Shaping a minibinder against a Zn-ribbon OB-fold protein

The target was a Zn-ribbon domain-containing OB-fold protein from Pseudomonadota. Its site spanned the helices near the N-terminus, a group of β-strands and the adjoining loops. All structures and outcomes described here were predicted from a structural model and, though plausible, remain unverified by experiment.

Target sequence: MAGFAASIVLDSSKDPAWGSYWRCLEDGRLTFQACQECGHKWLPVRSHCPSCLGKTWQWQTASGDARLVSWVVYHRSYHPEVEADVPYAVGLVQLDEGPRLLARLFGPSNLEDFHVGQSLTLTINSRNGVSLPAFIPA

Starting binder, 72 residues: QLSFKDAEKLYDKMVDALENLKDGESKELPVKDFSITLRRDGKVITPIDASKQSPEAQKALGEAGIYFILAQ

Here is the predicted structure of the unmutated complex.
Amino acid sequence: MAGFAASIVLDSSKDPAWGSYWRCLEDGRLTFQACQECGHKWLPVRSHCPSCLGKTWQWQTASGDARLVSWVVYHRSYHPEVEADVPYAVGLVQLDEGPRLLARLFGPSNLEDFHVGQSLTLTINSRNGVSLPAFIPA
Amino acid sequence: QLSFKDAEKLYDKMVDALENLKDGESKELPVKDFSITLRRDGKVITPIDASKQSPEAQKALGEAGIYFILAQ
């Protein structure tokens, strides 16, 4: 049965930029927008550069190298779709290229054993027809 | 159920909280008719247990958690 994750992908894909972002993930690539006017690079998908408000941008593909800024640990399931994942961590991750994103973290069995500035590597996992970025210790 | 637009606003507030929440601090993130509260205890941030909140509030907390996974 289609879940909340699938409904968000479907709803967001009404915007072609979001559609392209999701399709690139299906192809194993995490992409971000780079402003053609000022060079600023951002996530999540936006219609305008958040730095200069320019409308002209292009896709770039992340190398997958990143660093951990901060993270949250969910010790309880608040939704059936994540019940089997508990406990799980979501990190604020900064790509080496500059953009920041929230992403699932995997690694140590004790999720308190991550640290700020930790080197991370991108992994993309498909789950019920949805491909999602995640990060593991490098 | 959270709309994509509501989830986008919550994403931005989540990023701000993860960037700025100091040890011992809590921050309330408004979501439609309720809120999610995050607390930092040392290195780790956790959502405050919503087990006593309404079933609708608990569902929306779960949907926000899923959205954070997606918006990655």
């Amino acid at each position: 049965m289609a879940g909340f994750a699938a409904s968000i992908v479907l709803d967001s894909s009404k915007d072609p930029a979001w559609g392209s972002y999701w399709r690139c993930l299906e192809d194993g690539r995490l992409t971000f927008q780079a402003c053609q006017e000022c060079g600023h690079k951002w996530l999540p998908v936006r219609s305008h550069c958040p730095s200069c408000l320019g409308k002209t941008w292009q896709w770039q593909t992340a190398s997958g190298d990143a660093r951990l800024v901060s993270w949250v640990v969910y010790h309880r399931s608040y939704h059936p779709e994540v019940e089997a994942d508990v406990p799980y961590a979501v990190g604020l991750v900064q790509l080496d290229e500059g953009p920041r994103l929230l992403a699932r973290l995997f690694g140590p069995s004790n999720l308190e054993d991550f640290h700020v500035g930790q080197s991370l590597t991108l992994t993309i996992n498909s789950r019920n027809g949805v491909s999602l970025p995640a990060f593991i210790p490098a | 159920q959270l709309s994509f637009k509501d989830a986008e606003k919550l994403y931005d507030k989540m990023v701000d909280a993860l960037e700025n929440l100091k040890d011992g601090e809590s921050k309330e993130l408004p979501v439609k008719d309720f809120s999610i509260t995050l607390r930092r205890d040392g290195k780790v941030i956790t959502p405050i247990d919503a087990s006593k909140q309404s079933p609708e509030a608990q569902k929306a907390l779960g949907e926000a958690g899923i959205y954070f996974i997606l918006a990655q």

The binder's third strand paired with the target strand carrying Trp71 to Val73. Its first helix lay against target Leu92 and Leu102, and its second reached the target's N-terminal helix and the loop around Tyr78. Each step modified the current lead, initially the starting binder.

The first step combined p.Val44Pro, p.Ile45Val and p.Pro47Ala in the binder's third strand. In the model, this variant seemed to bind less strongly than the current lead. The backbone hydrogen bonds from position 45 to target Trp71 and Val73 survived, but position 44 lost its packing against target Val73, and position 47 against Val72. Thinner side-chain cover over the paired strands may have been the cost, though no change was tested alone.

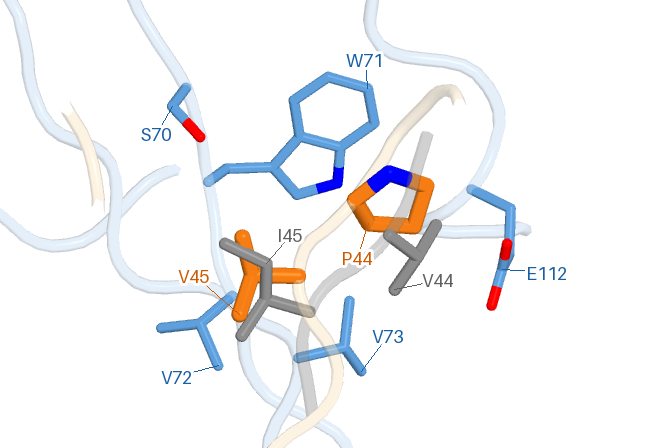
Binder changes p.Ile45Val and p.Val44Pro beside target Trp71, Val72 and Val73, with old side chains gray, new ones orange and target residues blue. Here and below, any dashes link polar atoms that lie close in one sampled model; the discussion ignores those that don't recur across predictions.

The next step brought p.Tyr11Arg to the first helix and p.Gly65Asn and p.Ile69Leu to the second. Judged against the current lead, they conferred improved predicted binding. Arg11 still touched target Pro44, but exchanged tyrosine's contacts with Leu102 for a hydrogen bond to the Arg100 backbone, despite the like charge of target Arg46 nearby. Asn65 rested on target Tyr74, which glycine had scarcely reached, and Leu69 met Val90 and Arg104 where isoleucine had met Tyr88. The credit could not be divided, and all three changes were carried forward.

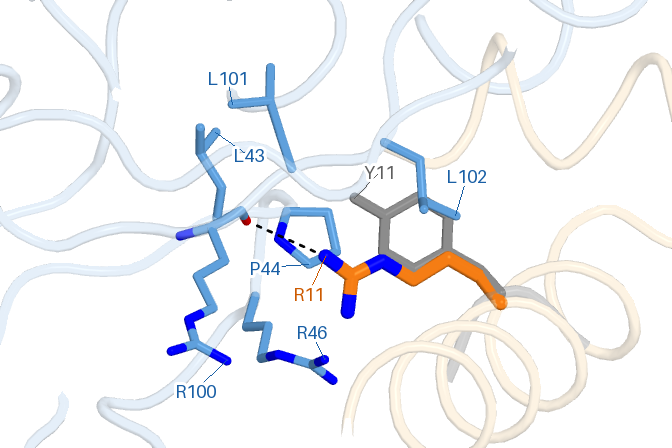
Binder change p.Tyr11Arg among target Pro44, Arg46, Arg100 and Leu102.

Variant p.Glu63Leu, in the second helix, showed essentially no change in computed affinity. Leucine kept the contact with target Phe4 and added His79, while binder Met14 lost touch with target Val72 and Leu102. Gains and losses may have cancelled, and Glu63 stayed.

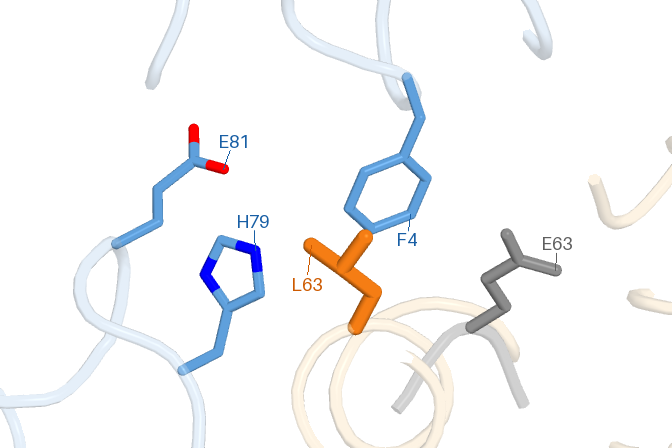
Binder change p.Glu63Leu near target Phe4, His79 and Glu81.

The second helix next received p.Gly62Lys, p.Phe68Tyr and p.Leu70Ile. This variant was predicted to bind far less strongly than the current lead. Lys62 reached target Tyr78, but the ring at position 68 moved from target Leu102 to Tyr88. Leu70 had nestled among target Ala5, Ile8, Trp22 and Leu132, whereas Ile70 touched only Phe4. The helix appeared to have been unseated, perhaps by the added hydroxyl, the β-branched isoleucine or the bulk replacing glycine.

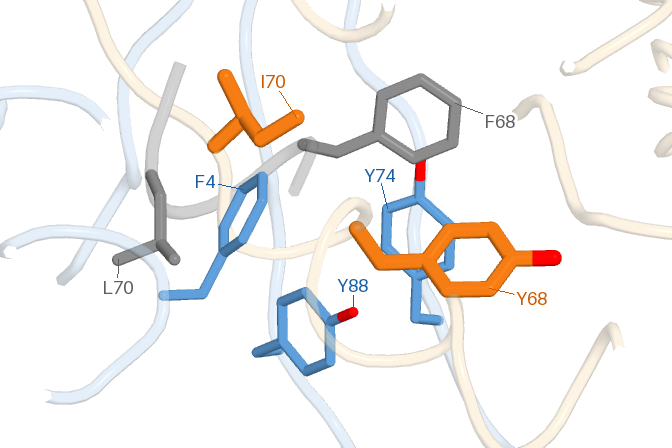
Binder changes p.Leu70Ile and p.Phe68Tyr with target Phe4, Tyr74 and Tyr88, the old binder superimposed on the new pose.

Relative to the current lead, p.Leu18Arg in the first helix conferred greatly diminished predicted binding. Leucine had rested against target Ser70 and Leu92, with a backbone hydrogen bond to Ser70. With arginine, the model could not place the binder reliably. A long, charged side chain probably could not substitute for leucine's fit against this largely apolar surface.

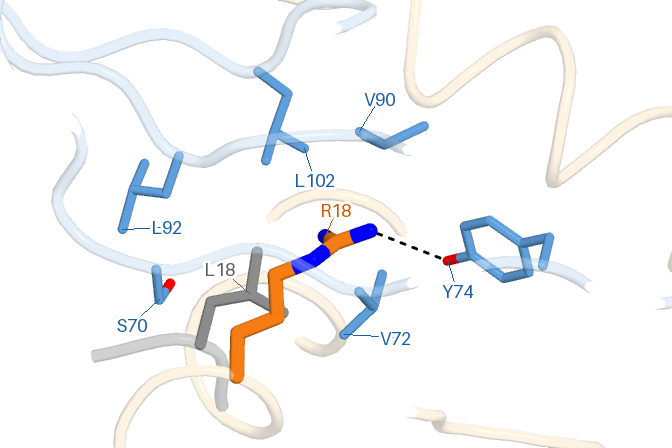
Binder change p.Leu18Arg beside target Ser70, Val72, Leu92 and Leu102.

Variant p.Lys43Thr, in the loop before the third strand, was modelled next, with a predicted loss in affinity. Both residues leaned on target Trp71, but only lysine hydrogen-bonded to the backbone of target Glu112 and Phe114. Threonine was presumably too short to reach that loop.

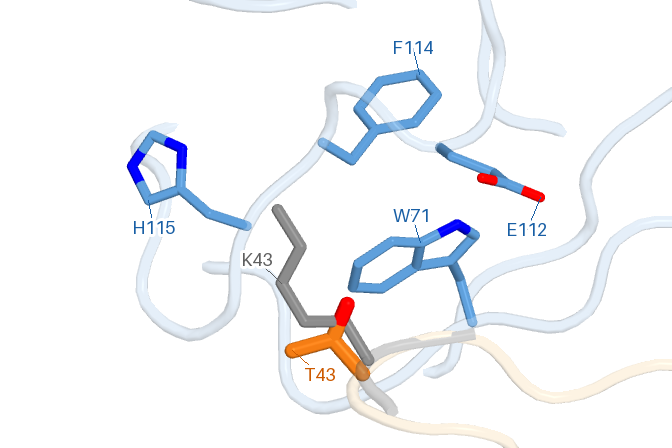
Binder change p.Lys43Thr near target Trp71, Glu112 and Phe114.

The p.Glu8Tyr variant, altered in the first helix, seemed in the model to bind about as strongly as the current lead. Glutamate had only grazed the target. Tyrosine lay against target Trp18, Pro44 and Arg46 and formed hydrogen bonds to Trp18 and the Val45 backbone. These additions did not explain the unchanged result, and Glu8 was retained.

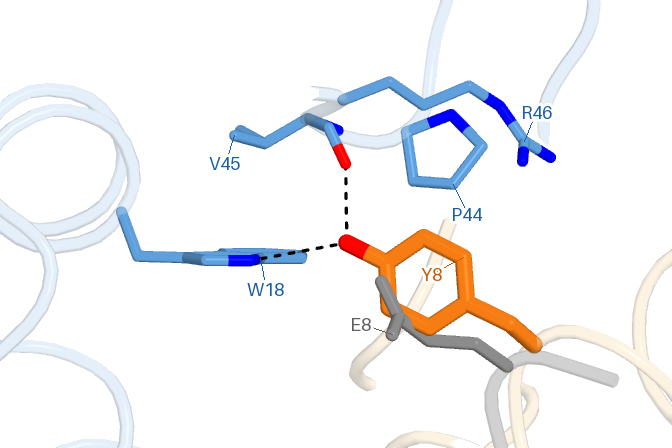
Binder change p.Glu8Tyr with target Trp18, Pro44, Val45 and Arg46.

Another step joined p.Arg11Leu, p.Phe68Ile and p.Ala71Val. Against the current lead, the trio conferred much weaker predicted binding. Leu11 touched target Pro44 and Leu102 and removed the like charge near Arg46, but gave up the hydrogen bond to the Arg100 backbone. Ile68 still met target Leu102, and position 71, in the binder's tail, remained only marginally in contact. The lost bond or the missing aromatic ring may have mattered, but the contacts hardly accounted for so large a drop.

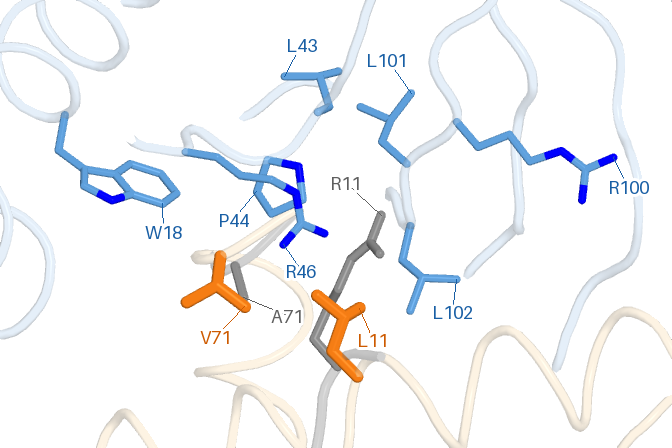
Binder changes p.Arg11Leu and p.Ala71Val near target Trp18, Pro44, Arg100 and Leu102.

For the variant carrying p.Phe4Tyr, p.Leu18Ser and p.Phe68Tyr, the prediction was a large loss in affinity. No dependable binding arrangement emerged. Binder Phe4 had lain on target Ile8, Ser12 and Trp18, binder Leu18 on Ser70 and Leu92, and binder Phe68 on Leu102. Each change made a hydrophobic contact residue more polar. The earlier result at position 18 made the loss of leucine a suspect, without clearing either tyrosine.

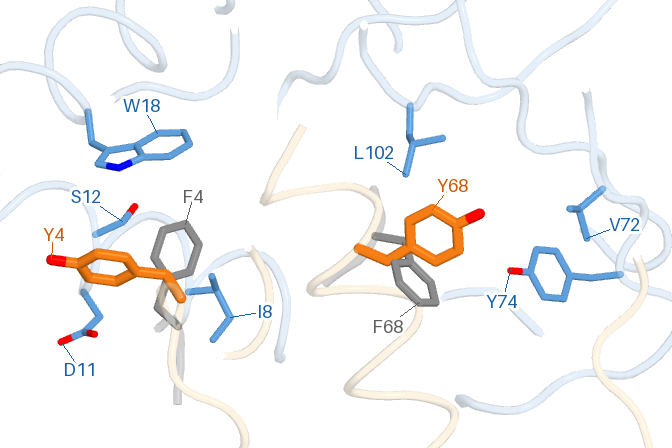
Binder changes p.Phe4Tyr and p.Phe68Tyr with target Ile8, Ser12, Trp18 and Leu102.

The p.Ile66Ala variant was expected to bind less strongly than the current lead. From the second helix, isoleucine had bridged target Phe4 and Ala5 on one side and His79 and Val82 on the other. Alanine reached only Phe4 and His79, suggesting that apolar bulk was needed between the target's helix and loop.

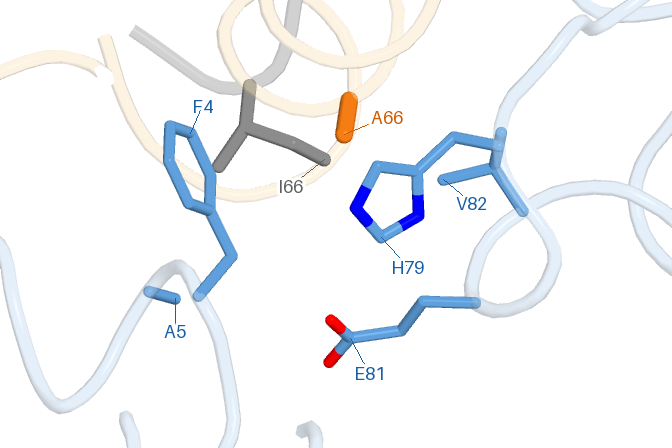
Binder change p.Ile66Ala among target Phe4, Ala5, His79 and Val82.

Judged against the current lead, the combination of p.Ser51Gly, p.Asn65Tyr and p.Gln72Glu conferred diminished predicted binding. Tyr65 added packing on target Tyr78, but the backbone hydrogen bonds to that residue from binder positions 50 and 51 disappeared, possibly because glycine loosened the loop. At the binder's C-terminus, glutamine had engaged target Tyr21, Pro133 and the Leu102 backbone, whereas glutamate stayed near Leu101 and Leu102 alone. Either set of losses could have contributed.

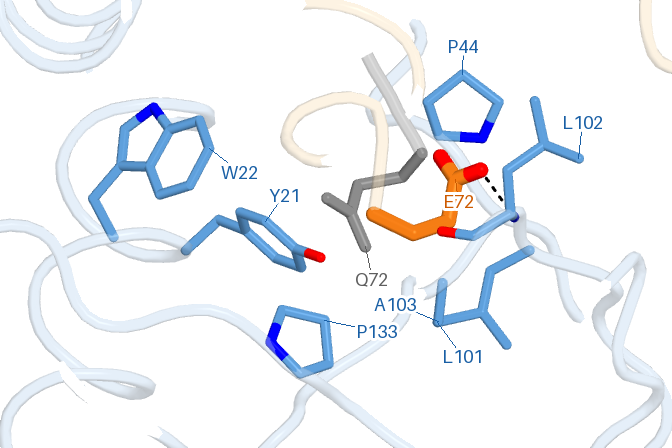
Binder change p.Gln72Glu beside target Tyr21, Leu101, Leu102 and Pro133.

Variant p.Phe4Met, in the binder's first helix, gave no appreciable change in predicted affinity. Methionine covered target Ile8, Ser12 and Trp18 just as phenylalanine had, so a flexible hydrophobic chain apparently served as well as a ring. The current lead kept its phenylalanine.

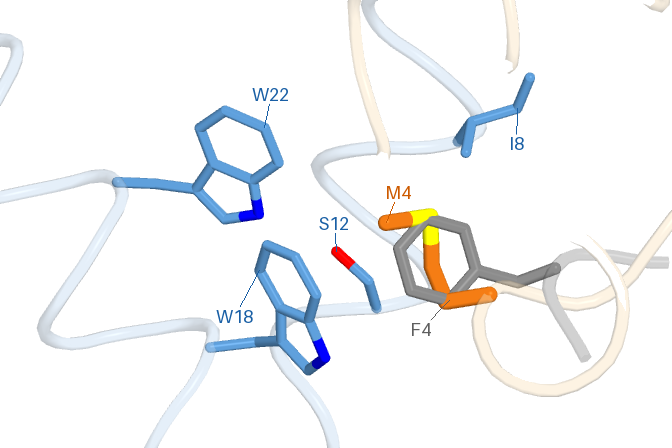
Binder change p.Phe4Met with target Ile8, Ser12 and Trp18.

In the model, the p.Ala7Gly variant seemed to bind more strongly than the current lead. Neither residue at this first-helix position made lasting contact with the target, and glycine ordinarily destabilizes a helix. The contacts offered no explanation for the gain, but the change was carried forward.

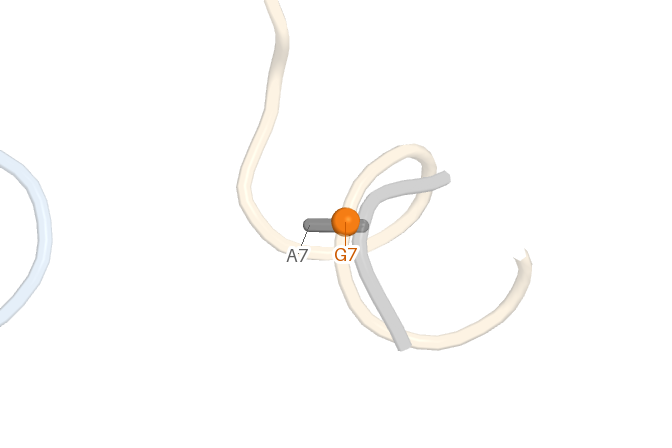
Binder change p.Ala7Gly, with no target residue near enough to be drawn.

Compared with the new lead, p.Leu69Ala conferred diminished predicted binding. Alanine still touched target Arg104 but no longer reached Val90, and binder Gln72 lost its packing on target Tyr21 and Pro133. Leucine's length probably helped seat the end of the second helix against the target's strands.

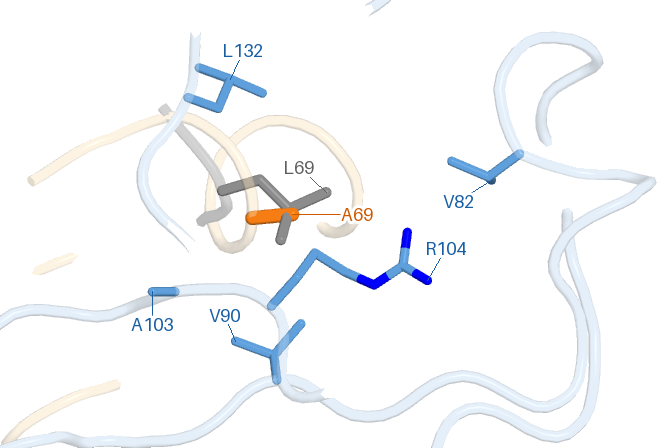
Binder change p.Leu69Ala near target Val90 and Arg104.

Variant p.Leu61Ile, also in the second helix, brought a computed gain in affinity. Leucine had made no consistent target contact in the current lead, whereas isoleucine rested on the ring of target Tyr78. The binder's tail also rearranged: Ala71 formed backbone hydrogen bonds with target Tyr21 and Leu102 and touched Pro133, while Gln72 gave up packing on Tyr21 and Pro133. The gain could have come from either region, and this variant became the current lead.

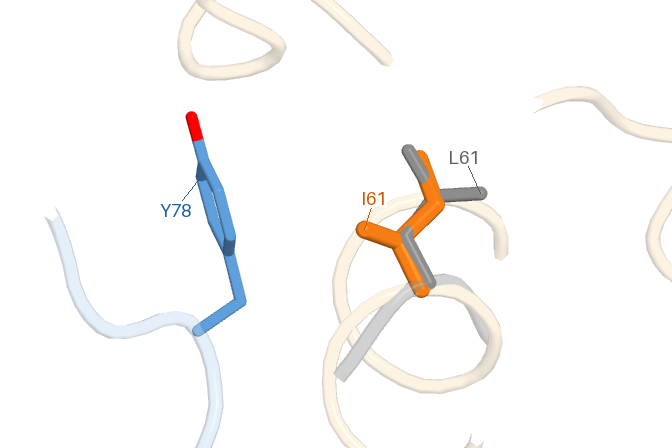
Binder change p.Leu61Ile beside target Tyr78.

The p.Asp49Lys variant was predicted to bind less strongly than the current lead. Aspartate, in the loop after the third strand, had formed a salt bridge with target Arg76 and a hydrogen bond with Tyr78. Lysine kept neither, and its positive charge was presumably unwelcome beside the arginine. Binder Ala50 also lost its hold on Tyr78, and binder Asp12 its salt bridge with target Arg46.

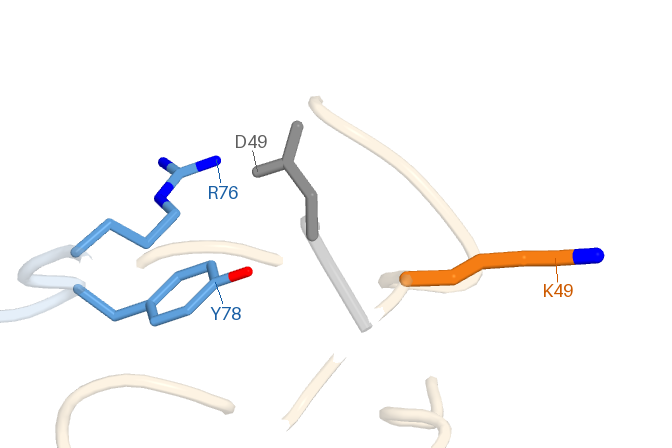
Binder change p.Asp49Lys with target Arg76 and Tyr78.

Judged against the current lead, p.Glu19Tyr, p.Arg40Thr and p.Gly62Tyr together conferred sharply diminished predicted binding. The model found no convincing placement for this variant. The changes removed Glu19, which had formed a salt bridge with target Arg100, and Arg40, which had hydrogen-bonded to target Ser70. They also put a large ring where glycine had skimmed target Tyr78 and His79. Lost polar contacts and crowding were both plausible causes.

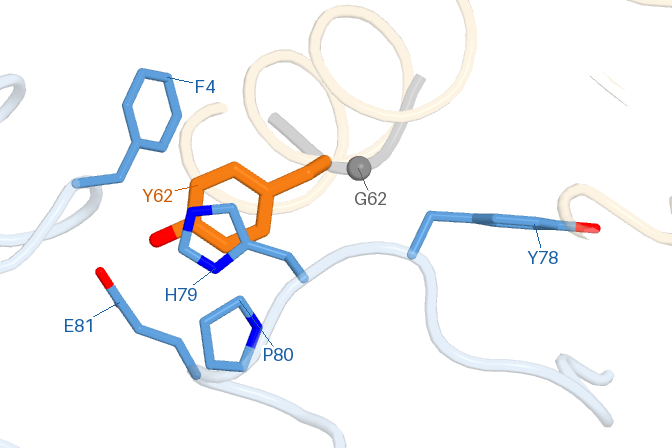
Binder change p.Gly62Tyr near target Tyr78 and His79, the variant superimposed on the earlier design's pose.

The best design overall carried p.Ala7Gly, p.Tyr11Arg, p.Leu61Ile, p.Gly65Asn and p.Ile69Leu. Its interface was modelled with confidence, and it was predicted to bind far better than the starting binder.

Final binder sequence: QLSFKDGEKLRDKMVDALENLKDGESKELPVKDFSITLRRDGKVITPIDASKQSPEAQKAIGEANIYFLLAQ

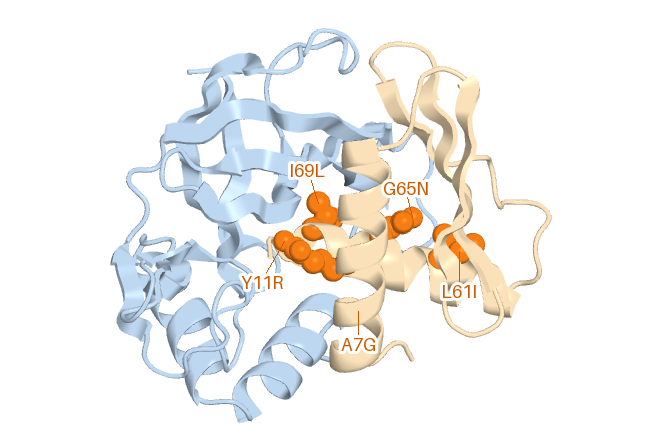
The whole final complex, with the target pale blue, the binder pale orange and side chains that differ from the start shown as orange spheres.

For this target, the predictions favored a well-packed binder strand, Val44, Ile45 and Pro47, along target Trp71 to Tyr74, flanked by hydrophobic helix faces. Single changes supported binder Leu18 against target Leu92, Ile66 between target Phe4 and Val82, Leu69 on target Val90 and Ile61 on target Tyr78. Binder position 4 accepted phenylalanine or methionine, and Gly7 was preferred for no visible reason. Keeping binder Gly62, Phe68 and Leu70 was also favored, although that evidence came only from combined changes.

Among polar contacts, the predictions favored the long binder Lys43 reaching the backbone around target Phe114, and the acidic binder Asp49 facing target Arg76. Less directly, they supported binder Arg11 and Glu19 at target Arg100, binder Arg40 at Ser70 and binder Asn65 on Tyr74. They disfavored a charged or small polar residue at binder position 18, alanine at 66 or 69, a short side chain at 43 and a positive charge at 49. Extra contacts at positions 8 and 63 brought no predicted benefit.